The starting design is an antibody Fv with no reliably modelled position on its target, an immunity protein 35 domain-containing protein from Streptomycetaceae.

Target sequence, possibly a single domain: MREQDEALQAAAAFLARSQRDTEPPLAIDTELVRESNGLLIVPYNSVQYLASREAREQLLDCWPILVDLERGDVRFGTLEERHLWKNTSA

Starting design: VH: EVQLVQSGAEVKKPGSSVKVSCKASGGTSSIYAISWVRQAPGQGLEWMGGIISMFDTINYAQKFQGRVTITADESTSTAYMELSSLRSEDTAVYYCARPDRRYYYLSPISWGQGTLVTVSS VL: NFMLTQPHSVSESPGKTVTISCTRSSGSIGRYDVYWYQQRPGSAPTTVIYRGSKRTSGVPDRFSGSIDSSSNSASLTISGLKTEDEADYYCQSDDNSILGRVFGGGTKLTVL

Co-folded model of the target and the binder:
């Protein structure tokens, strides 16, 4: 079942597997999660930025996690897919 | 460590345009954030604008609004700055600059070698 | 919008200590990151200090950066001055925007 809650849990697990010990703690930006074209678009950033929303704490290369709601595939988005999330930082 | 390599020097006539490239190589080659800064002969550093490629976020300094266009092509790891309606006072060295690190909040800044643009009649 | 003000020039003898100031016109300087750049004649700038006080790899520990909230200024301090320290020095800060960068006017350091 690829309900939004199940897809969010898959994205969180993917993020946790992708985080390295030497990096700042990362978390999903639940305020900006949205669905488009069969994809759940799951932005993330540092815990510090999500708490403060100060621009100087924003990591610049946190490409959103995309969850395919039909197939369940989980991956990072690419440059060619920027139209899916480019309005979420403004 | 990232290296930023810029296109070569250019000589332009007033009223024309120039497009300067800045290619990232080494380390992580993403161009995720690029600033453009110029320096006229004997003068200080002047910020022109910048781009965050992940969000396609672009800001221009008010002085250059309407004359400058900043773009990025992540497939070639190259950022561009185009300045139109050139005047003699646009003669300067043009620099690109980028943060070094992917995951840390703002890191040291790497600078390109600079591109001299000379505008003369 | 804000300005960063630096002295136009400073000079000091080899072996001594110099401090270059960078005063922010509005907004607390301690709230934003401060960078210091060194530029030798004919060369691109290089970062010597980032985040107010952190040295870039390879920069000698005689270079230090600090913030003074009471004067709303940042300082670059160079101790044990050497002739190779002769350069232009620029401070840079932001206005809570990753892209909105403001440079100080620059300071020419002469080592006499």
């Amino acid at each position: 079942m690829r309900e939004q809650d199940e897809a969010l849990q898959a994205a969180a697990a993917f993020l946790a597997r992708s985080q390295r010990d030497t990096e700042p703690p990362l978390a999903i930006d639940t305020e900006l999660v949205r669905e488009s074209n069969g994809l759940l678009i799951v932005p993330y950033n540092s815990v510090q930025y999500l708490a403060s929303r100060e621009a100087r704490e924003q990591l610049l290369d946190c490409w959103p996690i995309l969850v395919d709601l039909e197939r369940g595939d989980v991956r990072f988005g690419t440059l060619e897919e920027r139209h899916l999330w480019k309005n979420t930082s403004a | 460590e990232v290296q930023l390599v810029q296109s070569g020097a250019e000589v332009k006539k007033p009223g024309s345009s120039v497009k300067v490239s800045c290619k990232a190589s080494g380390g992580t080659s993403s161009i995720y954030a690029i600033s453009w800064v110029r320096q006229a002969p004997g003068q200080g550093l002047e910020w022109m604008g910048g781009i965050i490629s992940m969000f396609d976020t672009i800001n221009y300094a008010q002085k250059f609004q309407g004359r400058v266009t900043i773009t990025a092509d992540e497939s070639t790891s190259t950022a561009y700055m185009e300045l139109s309606s050139l005047r003699s006072e646009d003669t300067a060295v043009y620099y690109c600059a980028r943060p070094d690190r992917r995951y840390y909040y703002l890191s040291p800044i790497s600078w390109g070698q600079g591109t001299l643009v000379t505008v003369s009649s | 919008n804000f300005m960063l003000t630096q002295p136009h020039s400073v000079s000091e003898s080899p072996g001594k200590t110099v401090t270059i100031s960078c005063t922010r016109s509005s907004g607390s300087i301690g709230r934003y990151d401060v960078y210091w750049y060194q530029q030798r004649p004919g060369s691109a700038p290089t970062t010597v200090i980032y985040r107010g006080s952190k040295r870039t790899s390879g920069v000698p520990d005689r270079f230090s950066g600090s913030i003074d909230s009471s004067s709303n200024s940042a300082s670059l301090t160079i101790s044990g001055l050497k002739t190779e320290d002769e350069a232009d020095y620029y401070c840079q800060s932001d206005d809570n925007s990753i892209l909105g960068r403001v440079f100080g006017g620059g300071t020419k350091l002469t080592v006499l």

All structures and mutation effects described here come from computation, and none has been measured. Binder residues carry H: for the heavy chain or L: for the light chain, while target residues have no prefix. Numbering runs sequentially along each chain rather than following an antibody scheme. Each step modifies the best design so far.

Step 1. What does H:P99V do in CDR-H3?

Prediction: It is predicted to be harmless but brings no gain. Valine lifts proline's restraint on the backbone, yet neither version settles convincingly on the target. The starting design stays.

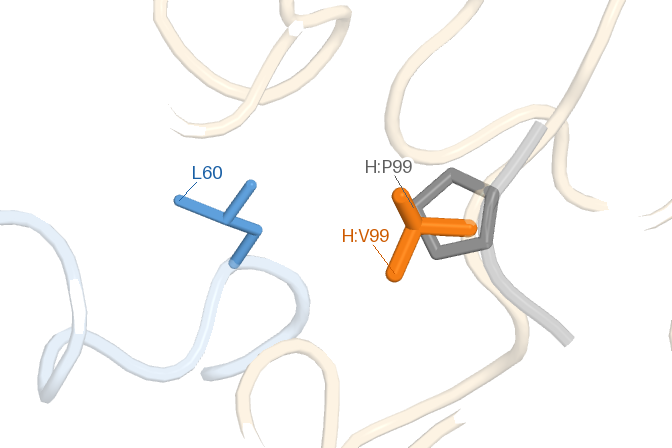
H:P99V near target Leu60, with the old side chain gray, the new one orange and the target blue. In every panel, a dashed line is a polar contact in that particular model; the description keeps to bonds found in a majority of the models.

Step 2. How does H:Y103R/H:Y105L, replacing two CDR-H3 tyrosines, fare?

Prediction: The pair is predicted to be helpful and is carried forward. The binder now takes up a defined position, with H:Arg103 against target Leu59 and H:Leu105 making no lasting contact. This suggests that the arginine matters more, although neither mutation is tested alone.

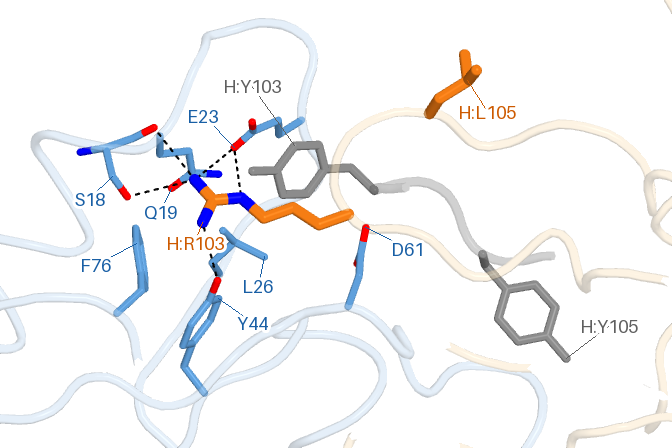
H:Y103R/H:Y105L with target residues including Ser18, Glu23, Tyr44 and Asp61.

Step 3. What follows from H:R102G/L:R31K, in CDR-H3 and CDR-L1?

Prediction: These mutations are predicted to be helpful, and both join the best design so far. H:Arg102 rests against Asp61, whereas glycine only grazes Leu59 and Asp61. L:Lys31 keeps the hydrogen bond from its backbone to Arg56. These contacts show no obvious gain, though glycine's flexibility may let neighbouring loop residues sit better.

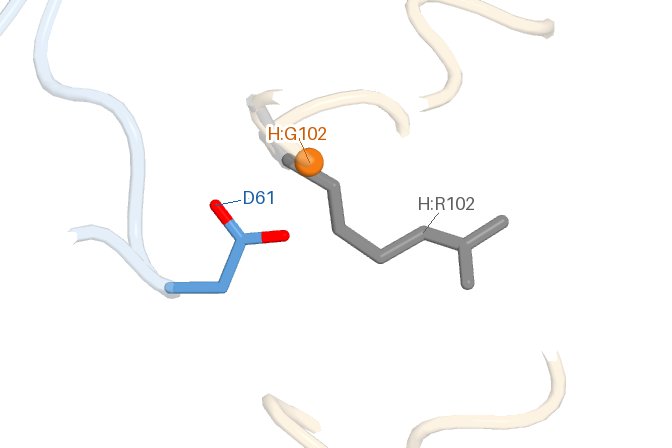
H:R102G beside target Asp61.

Step 4. What if H:R101F/L:K31W puts aromatic rings into those two loops?

Prediction: This is predicted to be very harmful and is dropped. H:Arg101 hydrogen bonds to the backbone of Ala55 and Arg56, lies against Arg56 and Leu60, and pairs its own backbone with that of Leu60. L:Lys31 also bonds to Arg56. The variant has no dependable placement, plausibly because a phenyl ring cannot donate arginine's hydrogen bonds, though the tryptophan may contribute.

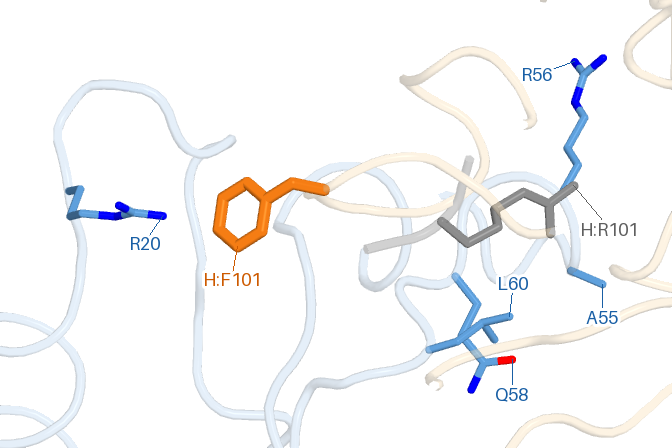
H:R101F laid onto the earlier pose, with target Ala55, Arg56, Gln58 and Leu60.

Step 5. How does the design respond to H:S53T/H:G102H?

Prediction: A very harmful effect is predicted, so neither is kept. In CDR-H2, the backbone of H:Ser53 bonds to Arg82, while H:Gly102 skims Leu59 and Asp61. With both enlarged, the binder no longer docks clearly. Crowding or a changed loop shape at either site could be responsible.

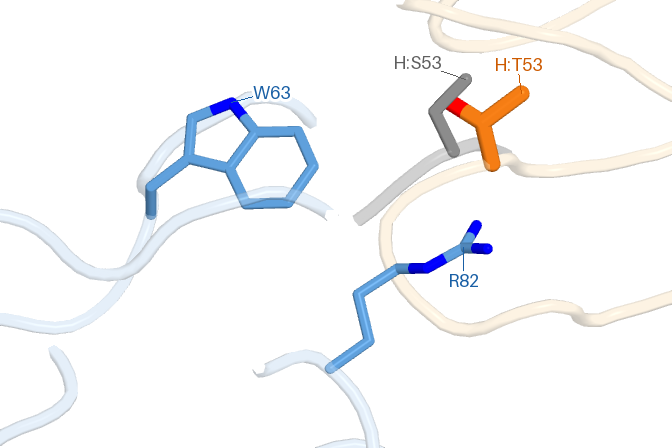
H:S53T near target Trp63 and Arg82.

Step 6. What is the effect of H:Y32R/L:K31R, in CDR-H1 and CDR-L1?

Prediction: The pair is predicted to be harmful and is set aside. H:Tyr32 covers Leu60 and Asp61, whereas arginine forms a salt bridge with Asp61 but leaves Leu60. L:Arg31 keeps the backbone bond to Arg56 and pairs with Glu54, and H:Glu74 gains a salt bridge to Arg82. The added charge pairs apparently fail to repay the lost nonpolar packing.

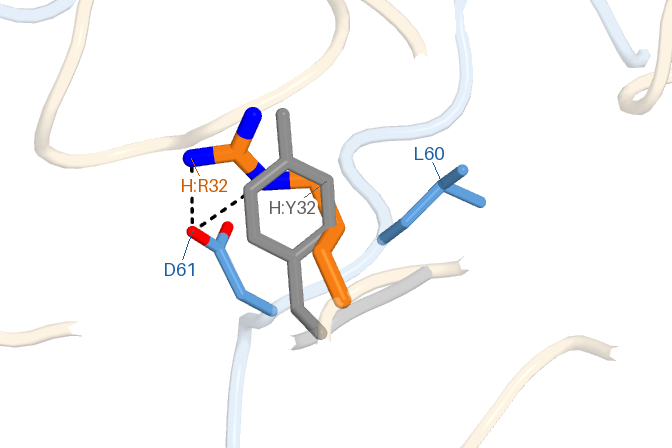
H:Y32R beside target Leu60 and Asp61.

Step 7. What about H:Y32W/H:D56Q, in CDR-H1 and CDR-H2?

Prediction: It is predicted to be very harmful and is discarded. H:Trp32 touches Asp61 and Trp63 but gives up tyrosine's contact with Leu60. Neutral H:Gln56 still meets Arg82, without aspartate's salt bridge, and the bond from H:Ser53 to Arg82 also disappears. Either site could account for the decline.

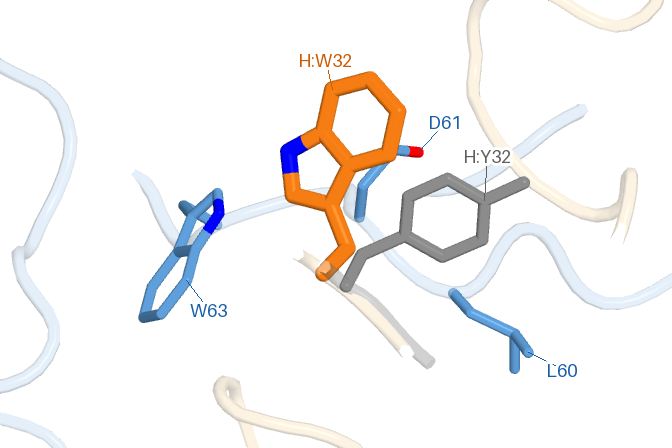
H:Y32W with target Leu60, Asp61 and Trp63.

Step 8. What does L:G30P/L:D33N do in CDR-L1?

Prediction: The pair is predicted to be very harmful and is not retained. Proline, like L:Gly30, only brushes Arg56. L:Asp33 packs against that arginine and forms a salt bridge with it, while asparagine hardly reaches it. Losing the negative charge is the likelier cause, although proline may also constrain the loop.

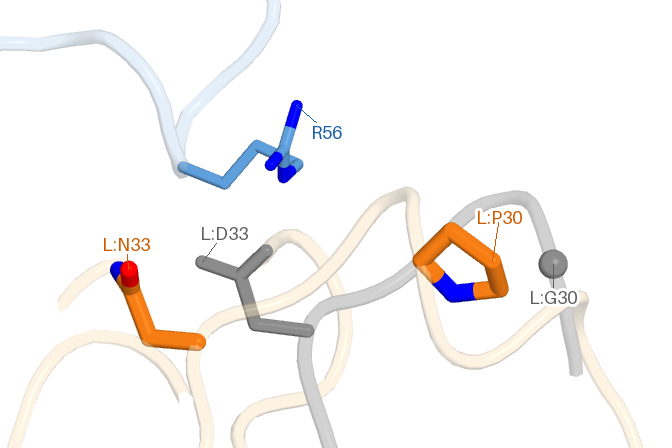
L:G30P/L:D33N around target Arg56.

Step 9. How does H:I52L/H:G102D, in CDR-H2 and CDR-H3, turn out?

Prediction: It is predicted to be very harmful, and the best design so far stands. H:Leu52 meets Leu60 just as isoleucine does, and both H:Asp102 and H:Tyr104 now press against Asp61. The contacts do not explain the loss, though a side chain in place of glycine may strain the loop.

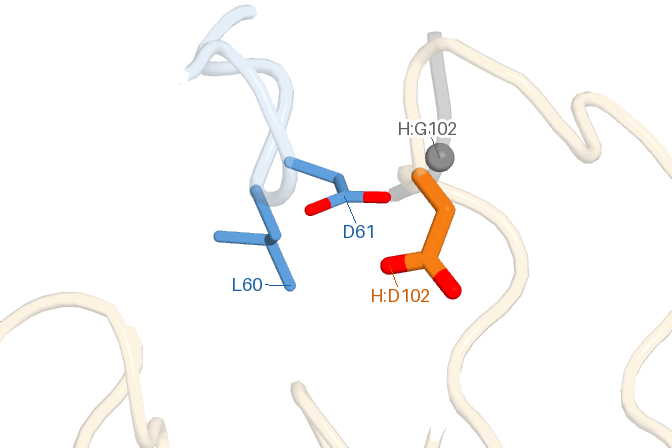
H:G102D near target Leu60 and Asp61.

Step 10. What comes of H:I52M/H:Y104F in the same loops?

Prediction: Together they are predicted to be very harmful and are dropped. Beforehand, H:Ile52 sits against Leu60 and H:Tyr104 against Glu23; afterwards, the binder's placement is uncertain. Isoleucine's branched shape, tyrosine's hydroxyl or both may be needed.

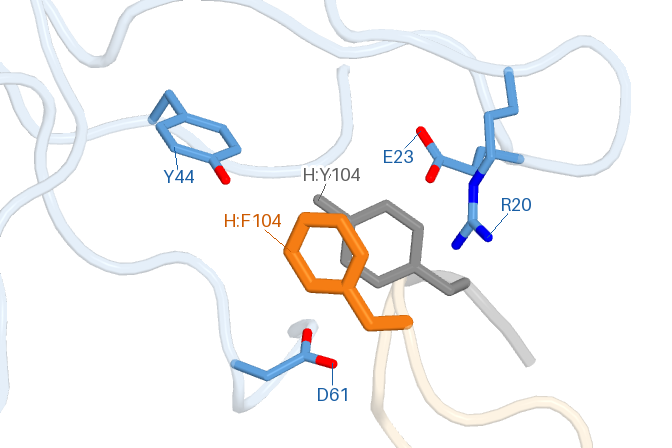
H:Y104F with target Arg20, Glu23, Tyr44 and Asp61.

Step 11. What happens with H:I31N alone, in CDR-H1?

Prediction: The mutation is predicted to be very harmful and is rejected. H:Ile31 has no consistent contact with the target, yet with polar asparagine there the binder finds no clear position. Direct contacts cannot explain this, so the isoleucine may support the binder's own loops.

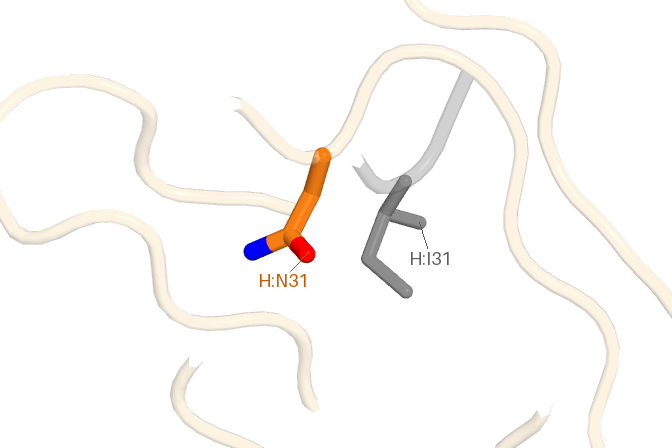
H:I31N, with no target residue close enough to be drawn.

Step 12. How does H:Y32K/H:R103N affect the design?

Prediction: The effect is predicted to be very harmful, and neither mutation stays. H:Lys32 trades contact with Leu60 for a salt bridge to Asp61. In the best design so far, H:Arg103 hydrogen bonds to Ser18 and Tyr44, forms a salt bridge with Glu23, packs among Glu23, Leu26, Tyr44 and Cys62, and bonds through its backbone to Asp61. Asparagine merely grazes Leu59, probably lacking the reach and charge for that site. The binder shifts, and H:Arg101 loses its bonds to the backbone of Arg56 and Leu60.

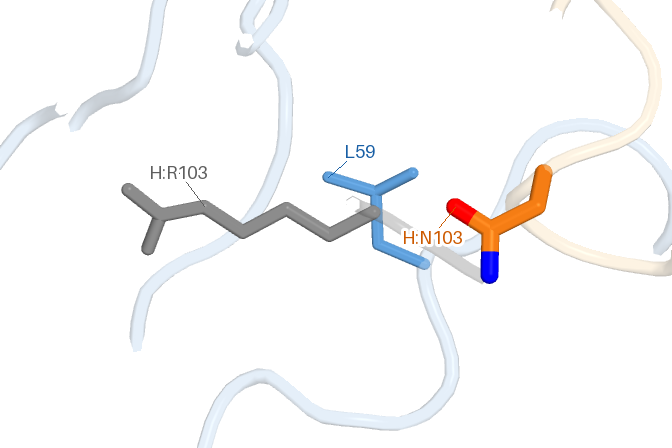
H:R103N near target Leu59, with the old binder laid onto the new pose.

Step 13. What does H:F55W do in CDR-H2?

Prediction: It is predicted to be helpful and enters the best design so far. Phenylalanine leans on Trp85, whereas tryptophan lies against Gln58, Leu60 and Ser89. As the only mutation, it earns the credit, probably because its larger ring joins the nonpolar residues around Leu60.

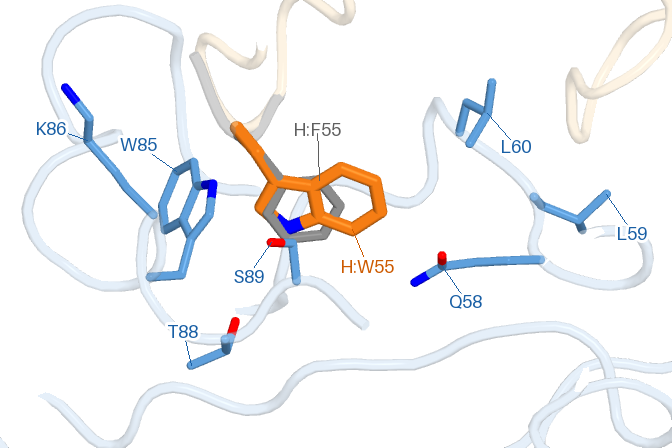
H:F55W with target residues including Gln58, Leu60, Trp85 and Ser89.

Step 14. What results from combining H:I31N/H:P99L?

Prediction: The combination is predicted to be very harmful and is left behind. H:Ile31 makes no persistent contact and H:Pro99 only skims Leu60, yet the variant lacks a credible docking. H:I31N does similar damage alone in step 11, so it may suffice here, leaving the leucine's effect unknown.

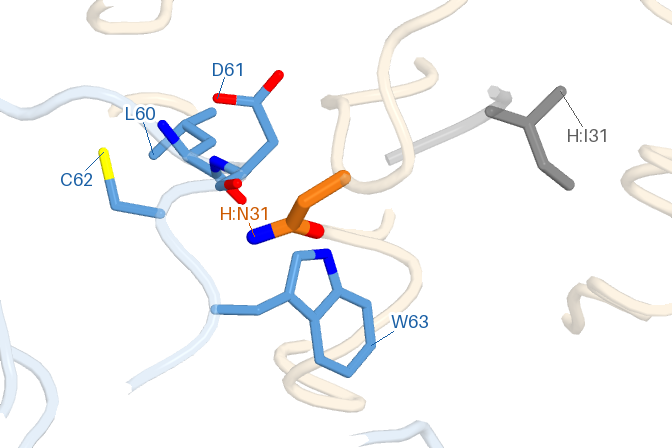
H:I31N laid onto the earlier pose, with target Leu60, Asp61, Cys62 and Trp63.

Step 15. What if H:W55Y/H:R103Y places tyrosine at both positions?

Prediction: This is predicted to be very harmful and is not adopted. H:Tyr55 meets Trp85 and Ser89 but misses Gln58 and Leu60. H:Tyr103 hydrogen bonds to Arg20 and Glu23, without arginine's salt bridge or its bonds to Ser18 and Tyr44. The binder moves, and although L:Asn96 gains a bond to Glu54, H:Arg101 loses its hold on Ala55 and Arg56 and approaches the like-charged Arg20. The damage seems to spread beyond the mutated sites.

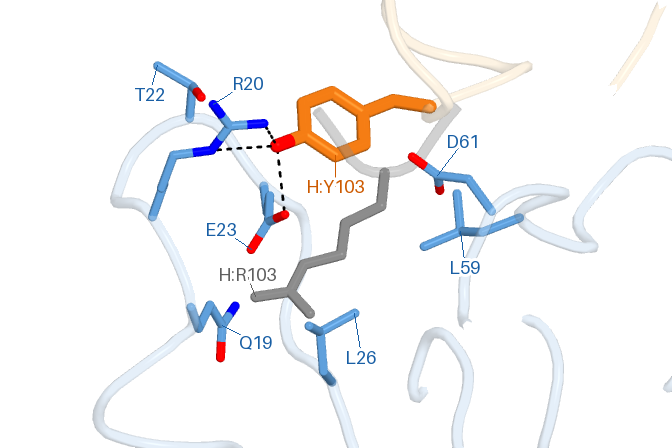
H:R103Y with target residues including Arg20, Glu23, Leu26 and Asp61.

Step 16. How does H:I52Y/H:G102K fare?

Prediction: It is predicted to be very harmful and is discarded. H:Tyr52 keeps contact with Leu60 and H:Lys102 rests on Asp61, but H:Trp55 loses Gln58 and Leu60, and H:Arg101 loses its bond to the Gln58 backbone. The bulkier side chains appear to displace useful neighbours.

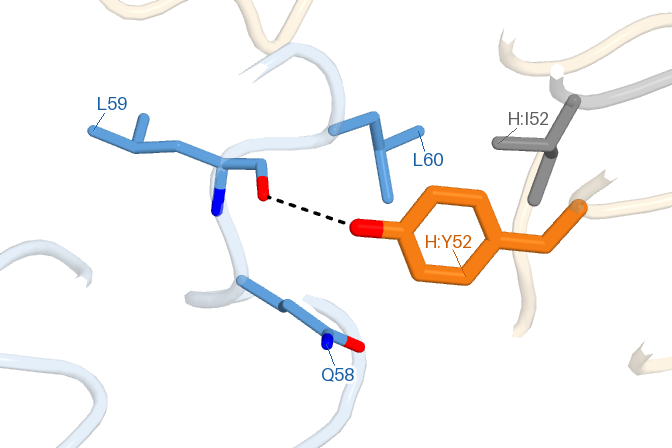
H:I52Y near target Gln58, Leu59 and Leu60.

Step 17. What is the effect of H:A33L in CDR-H1?

Prediction: A very harmful effect is predicted, so alanine stays. H:Ala33 lightly touches Leu60, and with leucine no trustworthy complex emerges. There is probably too little room for the larger side chain.

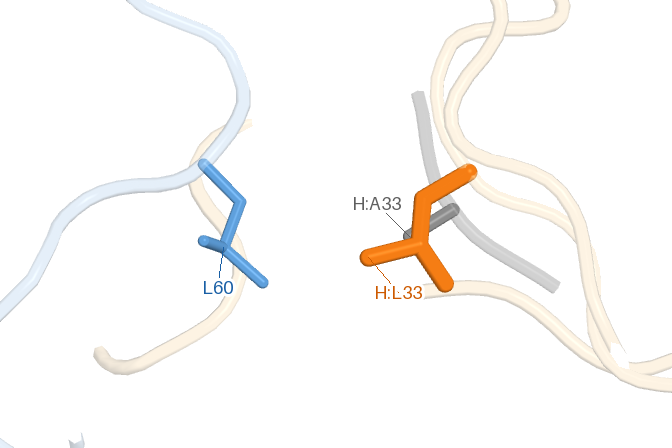
H:A33L beside target Leu60.

The best design overall comes from step 13 and carries H:F55W/H:R102G/H:Y103R/H:Y105L/L:R31K. It is predicted to be far better than the start, with moderate confidence in its modelled interface.

Final design: VH: EVQLVQSGAEVKKPGSSVKVSCKASGGTSSIYAISWVRQAPGQGLEWMGGIISMWDTINYAQKFQGRVTITADESTSTAYMELSSLRSEDTAVYYCARPDRGRYLLSPISWGQGTLVTVSS VL: NFMLTQPHSVSESPGKTVTISCTRSSGSIGKYDVYWYQQRPGSAPTTVIYRGSKRTSGVPDRFSGSIDSSSNSASLTISGLKTEDEADYYCQSDDNSILGRVFGGGTKLTVL

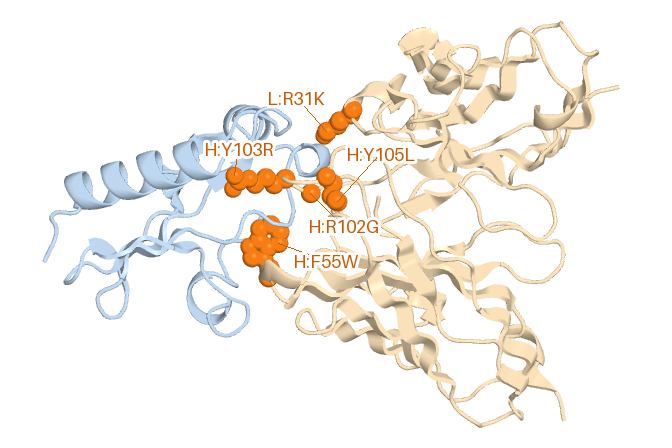
The whole final complex, with the target pale blue, the binder pale orange and side chains that differ from the start as orange spheres.

The predictions favor a binder that surrounds target Leu60 with well-fitted nonpolar surface from H:Tyr32, H:Ile52, H:Trp55 and L:Ile98, while H:Met54 lies along Asp61, Cys62 and Trp63. They favor long, positive hydrogen bond donors in CDR-H3: H:Arg101 for the backbone of Ala55, Arg56 and Gln58, and H:Arg103 for Ser18, Glu23 and Tyr44. Acidic residues suit the target's arginines, with L:Asp33 facing Arg56 and H:Asp56 facing Arg82.

They also favor keeping H:Ala33 and H:Gly102 small and preserving H:Ile31 despite its lack of steady contact. They argue against trading Leu60 packing for salt bridges, neutralizing those aspartates or replacing either arginine with an aromatic ring. Single mutations support the preferences for H:Ile31, H:Ala33 and H:Trp55, while the rest are inferred from paired mutations and modelled contacts.